# Side-chain swaps in a minibinder against 6-carboxy-5,6,7,8-tetrahydropterin synthase

The chosen site on 6-carboxy-5,6,7,8-tetrahydropterin synthase mixes nonpolar side chains with histidines, glutamines and exposed backbone. A binder has to cover the nonpolar patches without leaving nearby polar groups, or its own, short of hydrogen-bond partners. All structures and binding changes described here came from a computational model and were not observed experimentally.

Target sequence: MHSVTKTIDFCYGHRLLNYEGQCKYLHGHNGKLEIDVESKSLDDKGMVIDFTVIKETVKTWIDSKMDHRMILSREDPLISVLEEAGQPIYVMEENPTAENIAKLVFNQVKSKGIDVKEIRLWETPTSYASYSEMS

Starting design, a 76-residue minibinder: GHSSRSERREREADRLEKVALRYFGDNPPLYKIVEESFSDPDVSIESLESFLKFLMEANGIDPDRAERILEEALNQ

Co-folded model of the target and the binder:
């Protein structure tokens, strides 16, 4: 089994609805995504997948949709306030926990034809959440 | 002299709030949201700093410059 990991950095703000701790307030992260791809065999160039394919596919989506944006649940009443304040936002269906953001990225990467094994999202240098699907 | 952790946190929060007022005071809806985080003493200085850094960058301030501004505020 061969594997490769590509990292993509982005920054985002968010908050969690229905939460009693500090995360109920808007706060920011320098996020690091790790995109893990595996294969039992290598291609004609000896690669699992070219890192540039991952970069061009995933970073383009991240830069256009999530980077430097407030990531908010669809149910968050701050959406209209932040729009009035001229702040860029990304709306997602679920509470924007690191777990749910990792799952969202996983599904997006898969939808673009990359056979991703796992997405890890580091919200801090010492903690990450991950999403993978059983094969 | 020495200060308690609560007094140090309050001074650091005041310094960060001055930065927030300087850069976001002319955007009342946004500043009101920022101010809510500063009013809760349970919100860490790291969280306030990371939020301000994010906001500054999202509003066009260079990431290295934003980091320097916030570091200078906290070191006063």
């Amino acid at each position: 089994m061969h594997s490769v990991t590509k990292t993509i950095d982005f920054c985002y703000g968010h908050r969690l609805l229905n939460y009693e701790g500090q995360c109920k307030y808007l706060h920011g992260h320098n996020g690091k995504l790790e995109i893990d791809v595996e294969s039992k065999s290598l291609d004609d160039k000896g690669m699992v997948i070219d890192f540039t394919v991952i970069k061009e596919t995933v970073k383009t989506w991240i830069d256009s949709k999530m980077d430097h944006r407030m990531i908010l649940s669809r149910e968050d009443p701050l959406i209209s306030v932040l729009e009035e304040a001229g702040q860029p936002i990304y709306v997602m269906e679920e509470n924007p926990t690191a777990e749910n953001i990792a799952k969202l990225v996983f599904n997006q990467v898969k939808s673009k034809g990359i056979d991703v094994k796992e997405i890890r999202l580091w919200e801090t240098p010492t903690s990450y959440a991950s999403y993978s699907e059983m094969s | 002299g020495h200060s308690s952790r609560s007094e140090r946190r309050e001074r650091e929060a005041d310094r960060l709030e001055k930065v927030a007022l300087r850069y976001f005071g002319d955007n009342p809806p946004l500043y009101k949201i920022v101010e809510e985080s500063f009013s809760d003493p349970d919100v860490s200085i790291e969280s306030l700093e990371s939020f301000l850094k994010f906001l500054m960058e999202a509003n066009g301030i260079d990431p290295d410059r934003a980091e320097r501004i916030l570091e200078e505020a906290l070191n006063q």

In the starting model, the binder's second helix lay across a target patch that included Val81, Leu82 and Gln87, and the preceding loop met target Ala85. The next loop reached target Gln22 and Tyr25, while the third helix covered the region around target Cys11, Gly28 and Met70. Each step made one or two swaps in the reference, meaning the best design so far, and was compared with it.

## Step 1. F51Q and N59L

Together, F51Q and N59L, both in the third helix, gave a large predicted loss. Binder Phe51 had rested against target Leu26, His27 and Met70, and binder Asn59 had hydrogen-bonded to target Gln87. The variant could not be placed reliably on the target. One swap made a nonpolar contact residue polar and the other removed a hydrogen-bonding amide, so either could have been responsible.

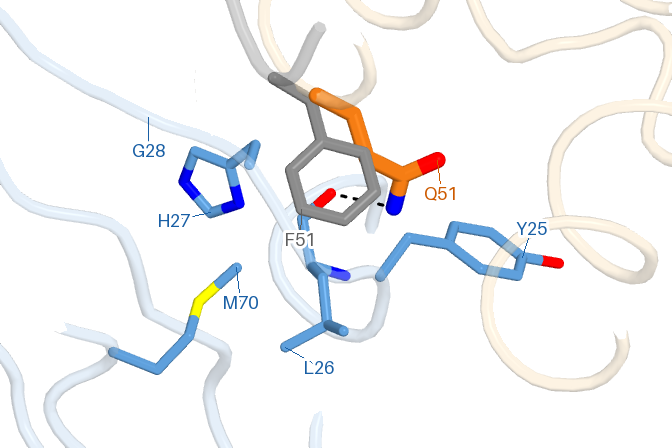
The F51Q swap near target Tyr25, Leu26, His27, Gly28 and Met70, with the old side chain gray, the new one orange and target residues blue. In every panel, a dashed line is a polar contact in that particular model; some don't hold up in repeat predictions, and the text doesn't count them.

## Step 2. N27W

Predicted binding was much weaker with N27W, in the loop before the second helix. Binder Asn27 had sat against target Ala85 and hydrogen-bonded to its backbone. Tryptophan lost that bond and only grazed target Ala85 and Gln87, suggesting that its bulky ring found little to replace a compact polar contact.

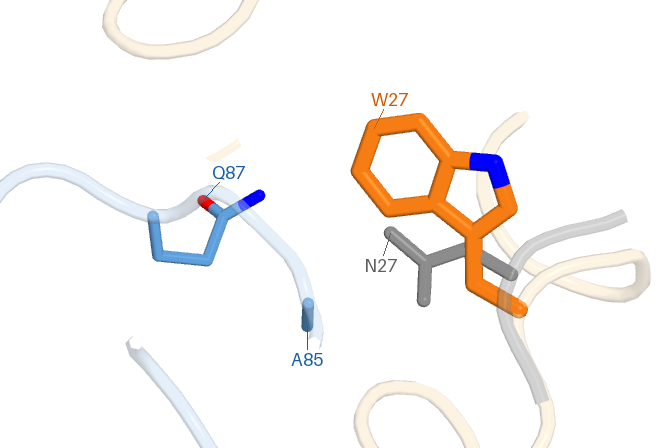
The N27W swap with target Ala85 and Gln87.

## Step 3. L30F

The second-helix swap L30F scored level with the reference, which was kept. Binder Leu30 had contacted target Gln87, and phenylalanine also reached target Leu82 and Ala85. Binder Ser37 gained a hydrogen bond to the backbone of target Leu26, but binder Asn27 and Asp40 lost theirs to target Ala85 and Tyr25. The wider coverage may have been offset by these rearrangements.

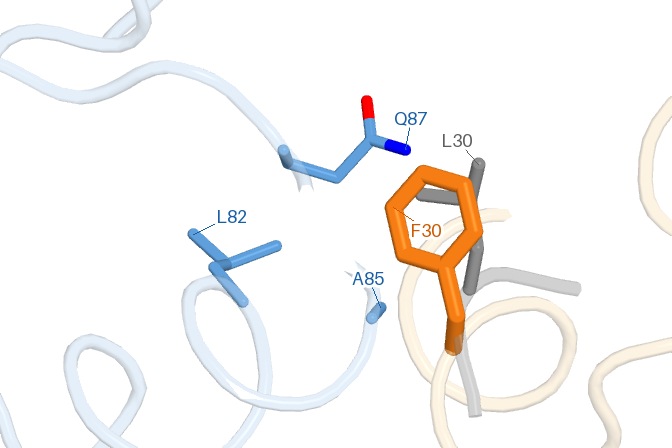
The L30F swap with target Leu82, Ala85 and Gln87.

## Step 4. F51Y

F51Y was computed to be unfavorable. Like the binder's original phenylalanine, tyrosine lay against target Leu26 and His27, but it no longer contacted target Met70. The backbone hydrogen bond from binder Ser44 to target Gln22 also disappeared. Since the rings differ only by a hydroxyl, this spot probably accommodated the extra polar group poorly.

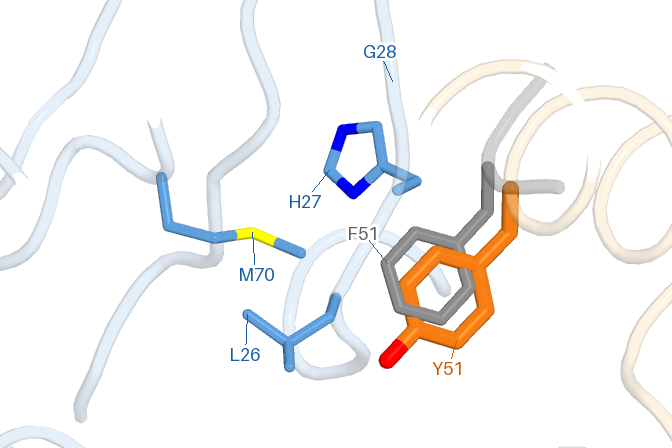
The F51Y swap with target Leu26, His27, Gly28 and Met70.

## Step 5. N27M

With N27M, the design scored far below the reference. Methionine could not reproduce the hydrogen bond from binder Asn27 to the backbone of target Ala85, and it made only glancing contact with target Ala85 and Gln87. A flexible side chain thus fared poorly where a rigid ring had, pointing to a preference for the short amide.

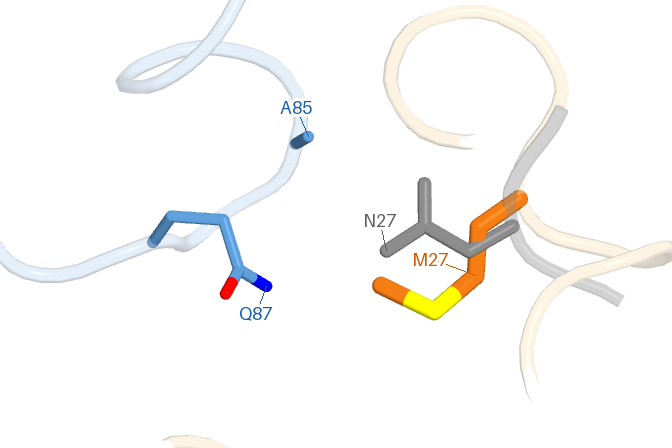
The N27M swap with target Ala85 and Gln87.

## Step 6. P29M and N59Y

The variant carrying P29M and N59Y was expected to be a much weaker binder. Binder Pro29, early in the second helix, had lightly brushed target Val81, Glu84 and Ala85, and binder Asn59 had hydrogen-bonded to target Gln87. No dependable binding arrangement emerged for the variant. Losing proline's backbone constraint or replacing the amide with a large ring could each have contributed.

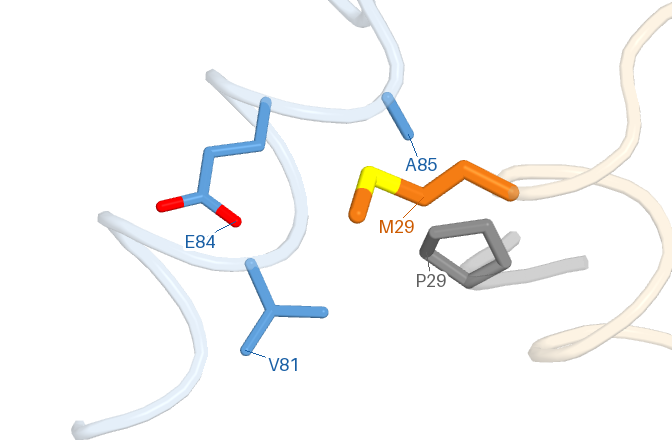
The P29M swap near target Val81, Glu84 and Ala85.

## Step 7. H2S

H2S left predicted binding essentially unchanged and was not carried forward. Neither histidine nor serine made a lasting target contact from this loop at the binder's N-terminus. Elsewhere, binder Asp42 lost its backbone hydrogen bond to target Gln22 and binder Ala58 drew away from target His68, with no evident cost.

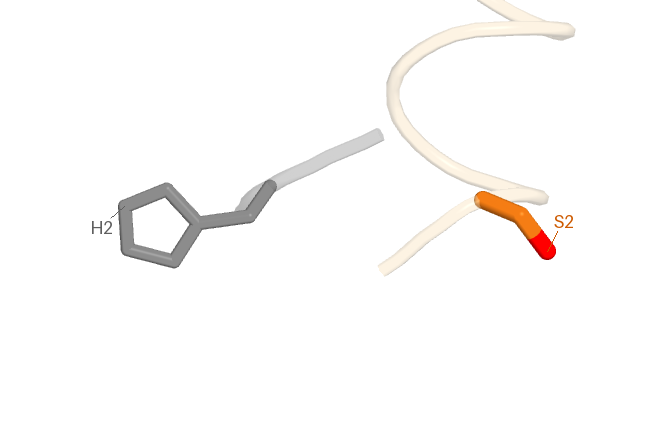
The H2S swap, with the old binder laid onto the new pose and no target residue close enough to draw.

## Step 8. F54M

The third-helix swap F54M was computed to be neutral, so the reference stood. Binder Phe54 had covered target Cys11, Tyr12, Gly13, His68, Arg69 and Met70, whereas methionine reached only target Cys11, Tyr12 and His68. Binder Ser37 and Ser47 gained hydrogen bonds to the target backbone at Leu26 and Gly28, while binder Asp40 and Ser44 lost theirs to target Tyr25 and Gln22. A sizeable nonpolar side chain apparently sufficed without an aromatic ring.

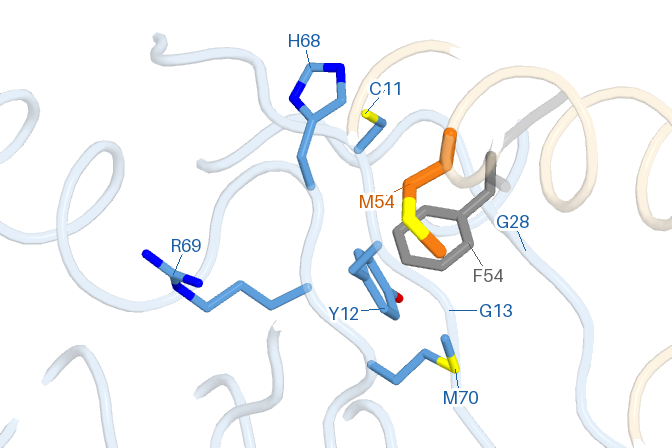
The F54M swap with target Cys11, Tyr12, Gly13, Gly28, His68, Arg69 and Met70.

## Step 9. V43A

V43A, in the loop between the second and third helices, produced a predicted gain and became the reference. Alanine kept the contact that binder Val43 had made with target Tyr25. Binder Ser47 gained a hydrogen bond to target Gln22, and binder Leu30 reached target Ala85. Meanwhile, binder Ile33 lost contact with target Leu26 and Leu78, and binder Phe51 with target His27. Removing valine's branching may have let the loop settle more comfortably.

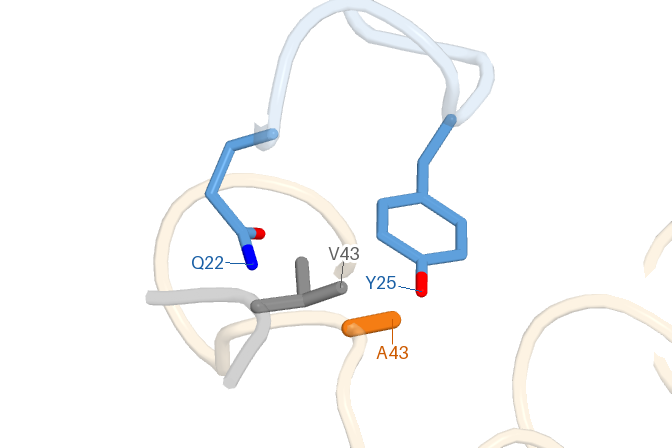
The V43A swap with target Gln22 and Tyr25.

## Step 10. N27F and D42F

Combining the loop swaps N27F and D42F made predicted binding far weaker. Binder Asn27 had hydrogen-bonded to the backbone of target Ala85, and the backbone of binder Asp42 to target Gln22. The model found no trustworthy placement for the variant. The result agreed with the earlier losses at binder position 27, leaving the effect of D42F unknown.

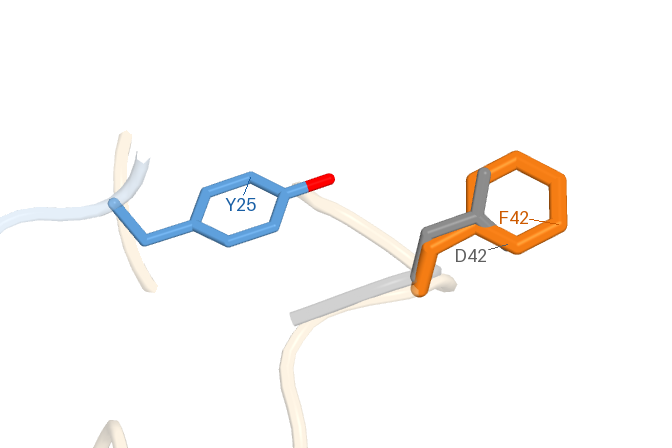
The D42F swap near target Tyr25, with the variant laid onto the earlier design's pose.

## Step 11. P29I and S47Q

P29I with S47Q scored well below the reference, a large drop. Isoleucine kept binder Pro29's contacts with target Glu84 and Ala85, and glutamine kept the hydrogen bond from binder Ser47, in the third helix, to target Gln22. Binder Asp40 lost its hydrogen bond to target Tyr25 and binder Ala43 left that ring, although other contacts formed nearby. These shifts did not explain the size of the loss or identify the responsible swap.

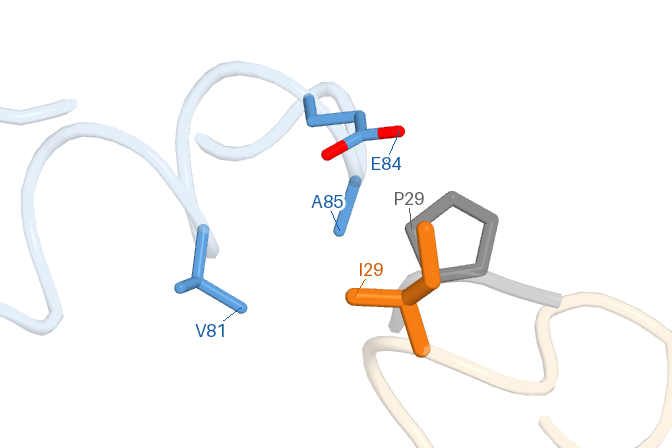
The P29I swap with target Val81, Glu84 and Ala85.

## Step 12. A43Q and K53S

Neither a predicted gain nor a loss followed from A43Q with K53S, and the pair was set aside. Glutamine lay against target Tyr25, as binder Ala43 had. In the third helix, serine gave up binder Lys53's faint contact with target Asn30. Binder Ser47 lost its hydrogen bond to target Gln22, while binder Phe54 reached target Gly28. Small size was therefore probably not the only requirement at binder position 43, where avoiding valine's branching may have mattered more.

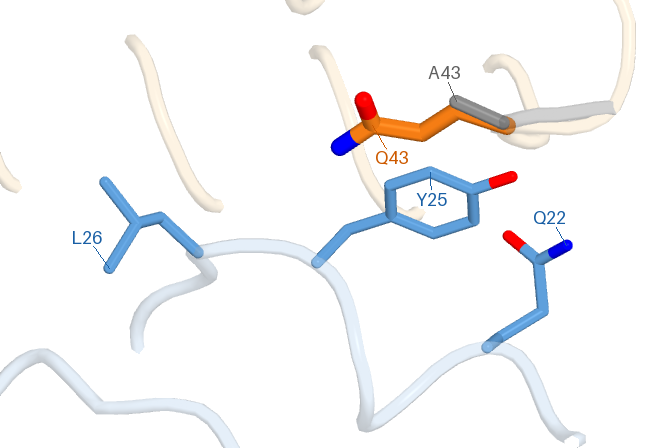
The A43Q swap with target Gln22, Tyr25 and Leu26.

## Step 13. F51E

F51E was computed to be strongly unfavorable. Binder Phe51 had contacted target Leu26 and Met70 in this reference, and glutamate retained only the Leu26 contact. Putting a carboxylate among nonpolar side chains likely carried a heavy cost in lost hydration. This fitted the milder penalty for tyrosine and the large loss in the pair containing glutamine.

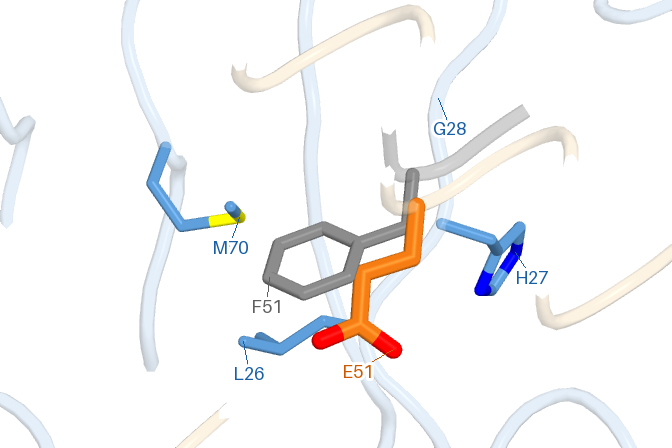
The F51E swap with target Leu26, His27, Gly28 and Met70.

## Step 14. E57F

The third-helix swap E57F yielded what was expected to be a weaker binder. Binder Glu57 had only skimmed target Cys11, Asn30 and His68 in the reference. Phenylalanine settled against target Cys11, but the added contact brought no net benefit. A nonpolar ring may have been a poor match for this partly polar edge.

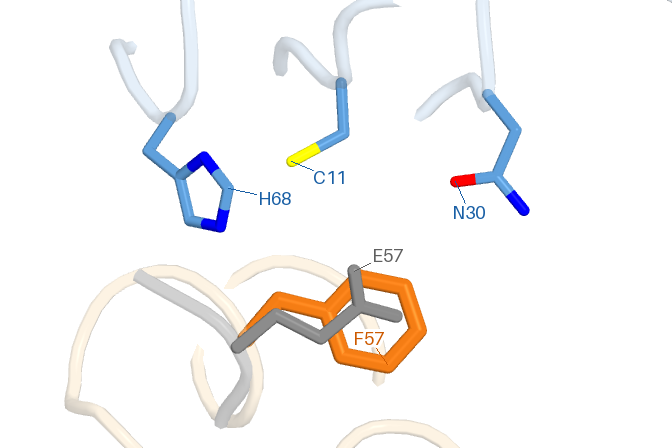
The E57F swap with target Cys11, Asn30 and His68.

## Step 15. P29K and E57R

Predicted binding held steady with P29K and E57R, and the reference was retained. Lysine preserved binder Pro29's contacts with target Glu84 and Ala85. Arginine replaced binder Glu57's loose approach with a contact to target Cys11 and a hydrogen bond to target Asn30. Long polar side chains seemed acceptable at both positions, though opposing effects could have cancelled.

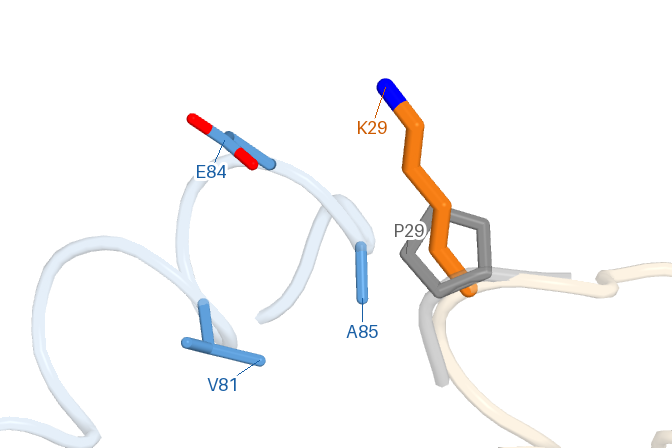
The P29K swap with target Val81, Glu84 and Ala85.

## Step 16. L30I

A predicted loss accompanied L30I. Binder Leu30 had contacted target Ala85 and Gln87, but isoleucine kept only the latter, and binder Asn27 lost its hydrogen bond to the backbone of target Ala85. Branching next to the backbone may have limited isoleucine's reach. Phenylalanine had disrupted the same bond at no net cost, perhaps because it covered more surface.

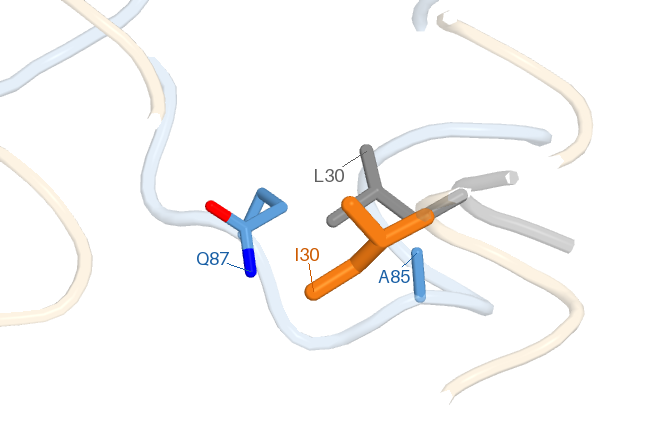
The L30I swap with target Ala85 and Gln87.

## Step 17. L55H

The design with L55H, in the third helix, scored far below the reference. Binder Leu55 had made only marginal contact with target Gln87. Histidine pressed against target Met70, while binder Phe51 lost that contact and binder Ser50 separated from target Gly28. The polar ring may have disturbed nonpolar packing at the interface or within the binder.

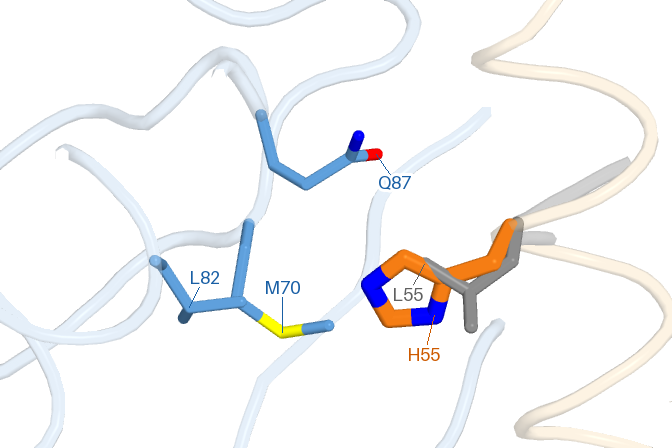
The L55H swap with target Met70, Leu82 and Gln87.

## Step 18. F54Q

Predicted binding was much weaker after F54Q. Binder Phe54 had spanned target Cys11, Tyr12, Gly13, His68, Arg69 and Met70. The variant adopted a different pose, with glutamine against target Val81 instead. Because the similarly sized methionine had been tolerated, polarity was a likelier cause than loss of the ring.

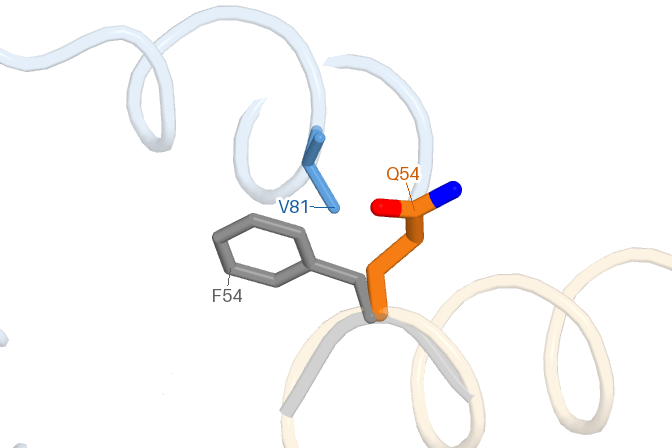
The F54Q swap with target Val81, with the old binder laid onto the new pose.

## Step 19. S37Q and E57Q

S37Q with E57Q was computed to be favorable, and the variant became the reference. Binder Ser37, in the second helix, had made no lasting target contact. Glutamine there lay against target Tyr25 and Leu26 and hydrogen-bonded to the Leu26 backbone. Binder Gln57 stayed as loosely associated with target Cys11, Asn30 and His68 as glutamate had been, and binder Phe51 lost its contact with target Met70. The longer reach of binder Gln37 was a plausible source of the gain, but removing the charge at position 57 may also have helped, and neither swap was tested alone.

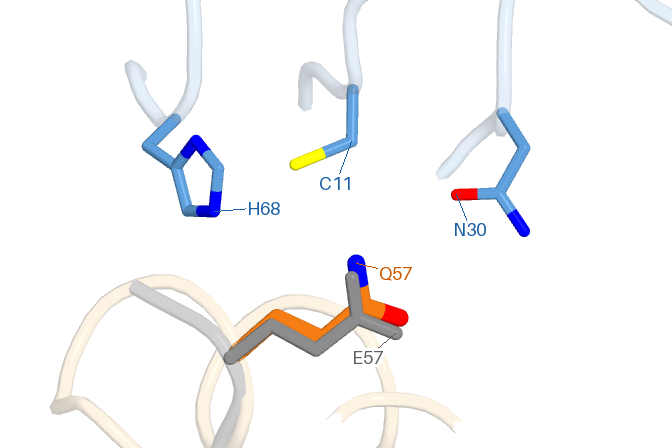
The E57Q swap with target Cys11, Asn30 and His68.

## The final design

The best design carried S37Q, V43A and E57Q. It had a confidently modelled interface and was expected to be a much stronger binder than the starting design.

Final sequence: GHSSRSERREREADRLEKVALRYFGDNPPLYKIVEEQFSDPDASIESLESFLKFLMQANGIDPDRAERILEEALNQ

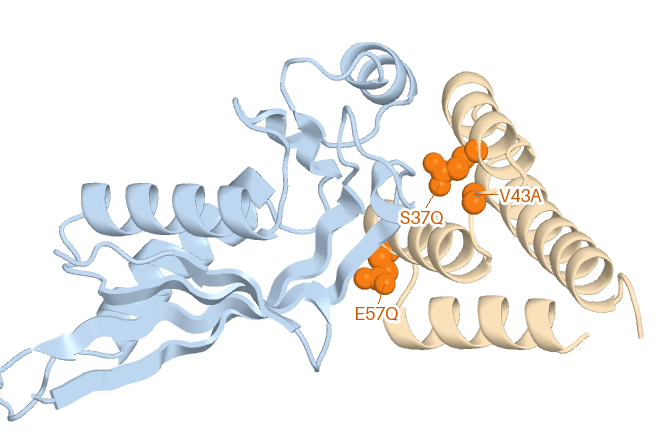
The final complex, with the target pale blue, the binder pale orange and the side chains that differ from the start as orange spheres.

## What the predictions favored at this site

The predictions favored nonpolar side chains on the binder's third helix: phenylalanine at position 51 against target Leu26, phenylalanine or methionine at 54 against target Cys11, Tyr12 and His68, and leucine over histidine at 55. On the second helix, leucine or phenylalanine suited position 30 beside target Gln87. Binder Ile33 covered target Val81 and Leu82 but was never varied.

Around these contacts, the predictions favored asparagine at binder position 27, facing the backbone of target Ala85, and alanine over valine at 43, against target Tyr25. Glutamine at binder position 37, which both touched target Leu26 and bonded to its backbone, was favored together with glutamine at 57. Hydrogen bonds from binder Asp40 to target Tyr25, Ser44 and Ser47 to target Gln22, Ser50 to target Gly28, and Asn59 to target Gln87 lined the final interface, though their individual worth was not isolated.

The swaps to avoid, by these predictions, were polar or charged groups at binder positions 51, 54 and 55, large nonpolar residues at 27, isoleucine at 30 and phenylalanine at 57. A new contact alone was a poor guide to predicted binding, which appeared to depend more on matching each side chain's polarity and shape to its patch of the target.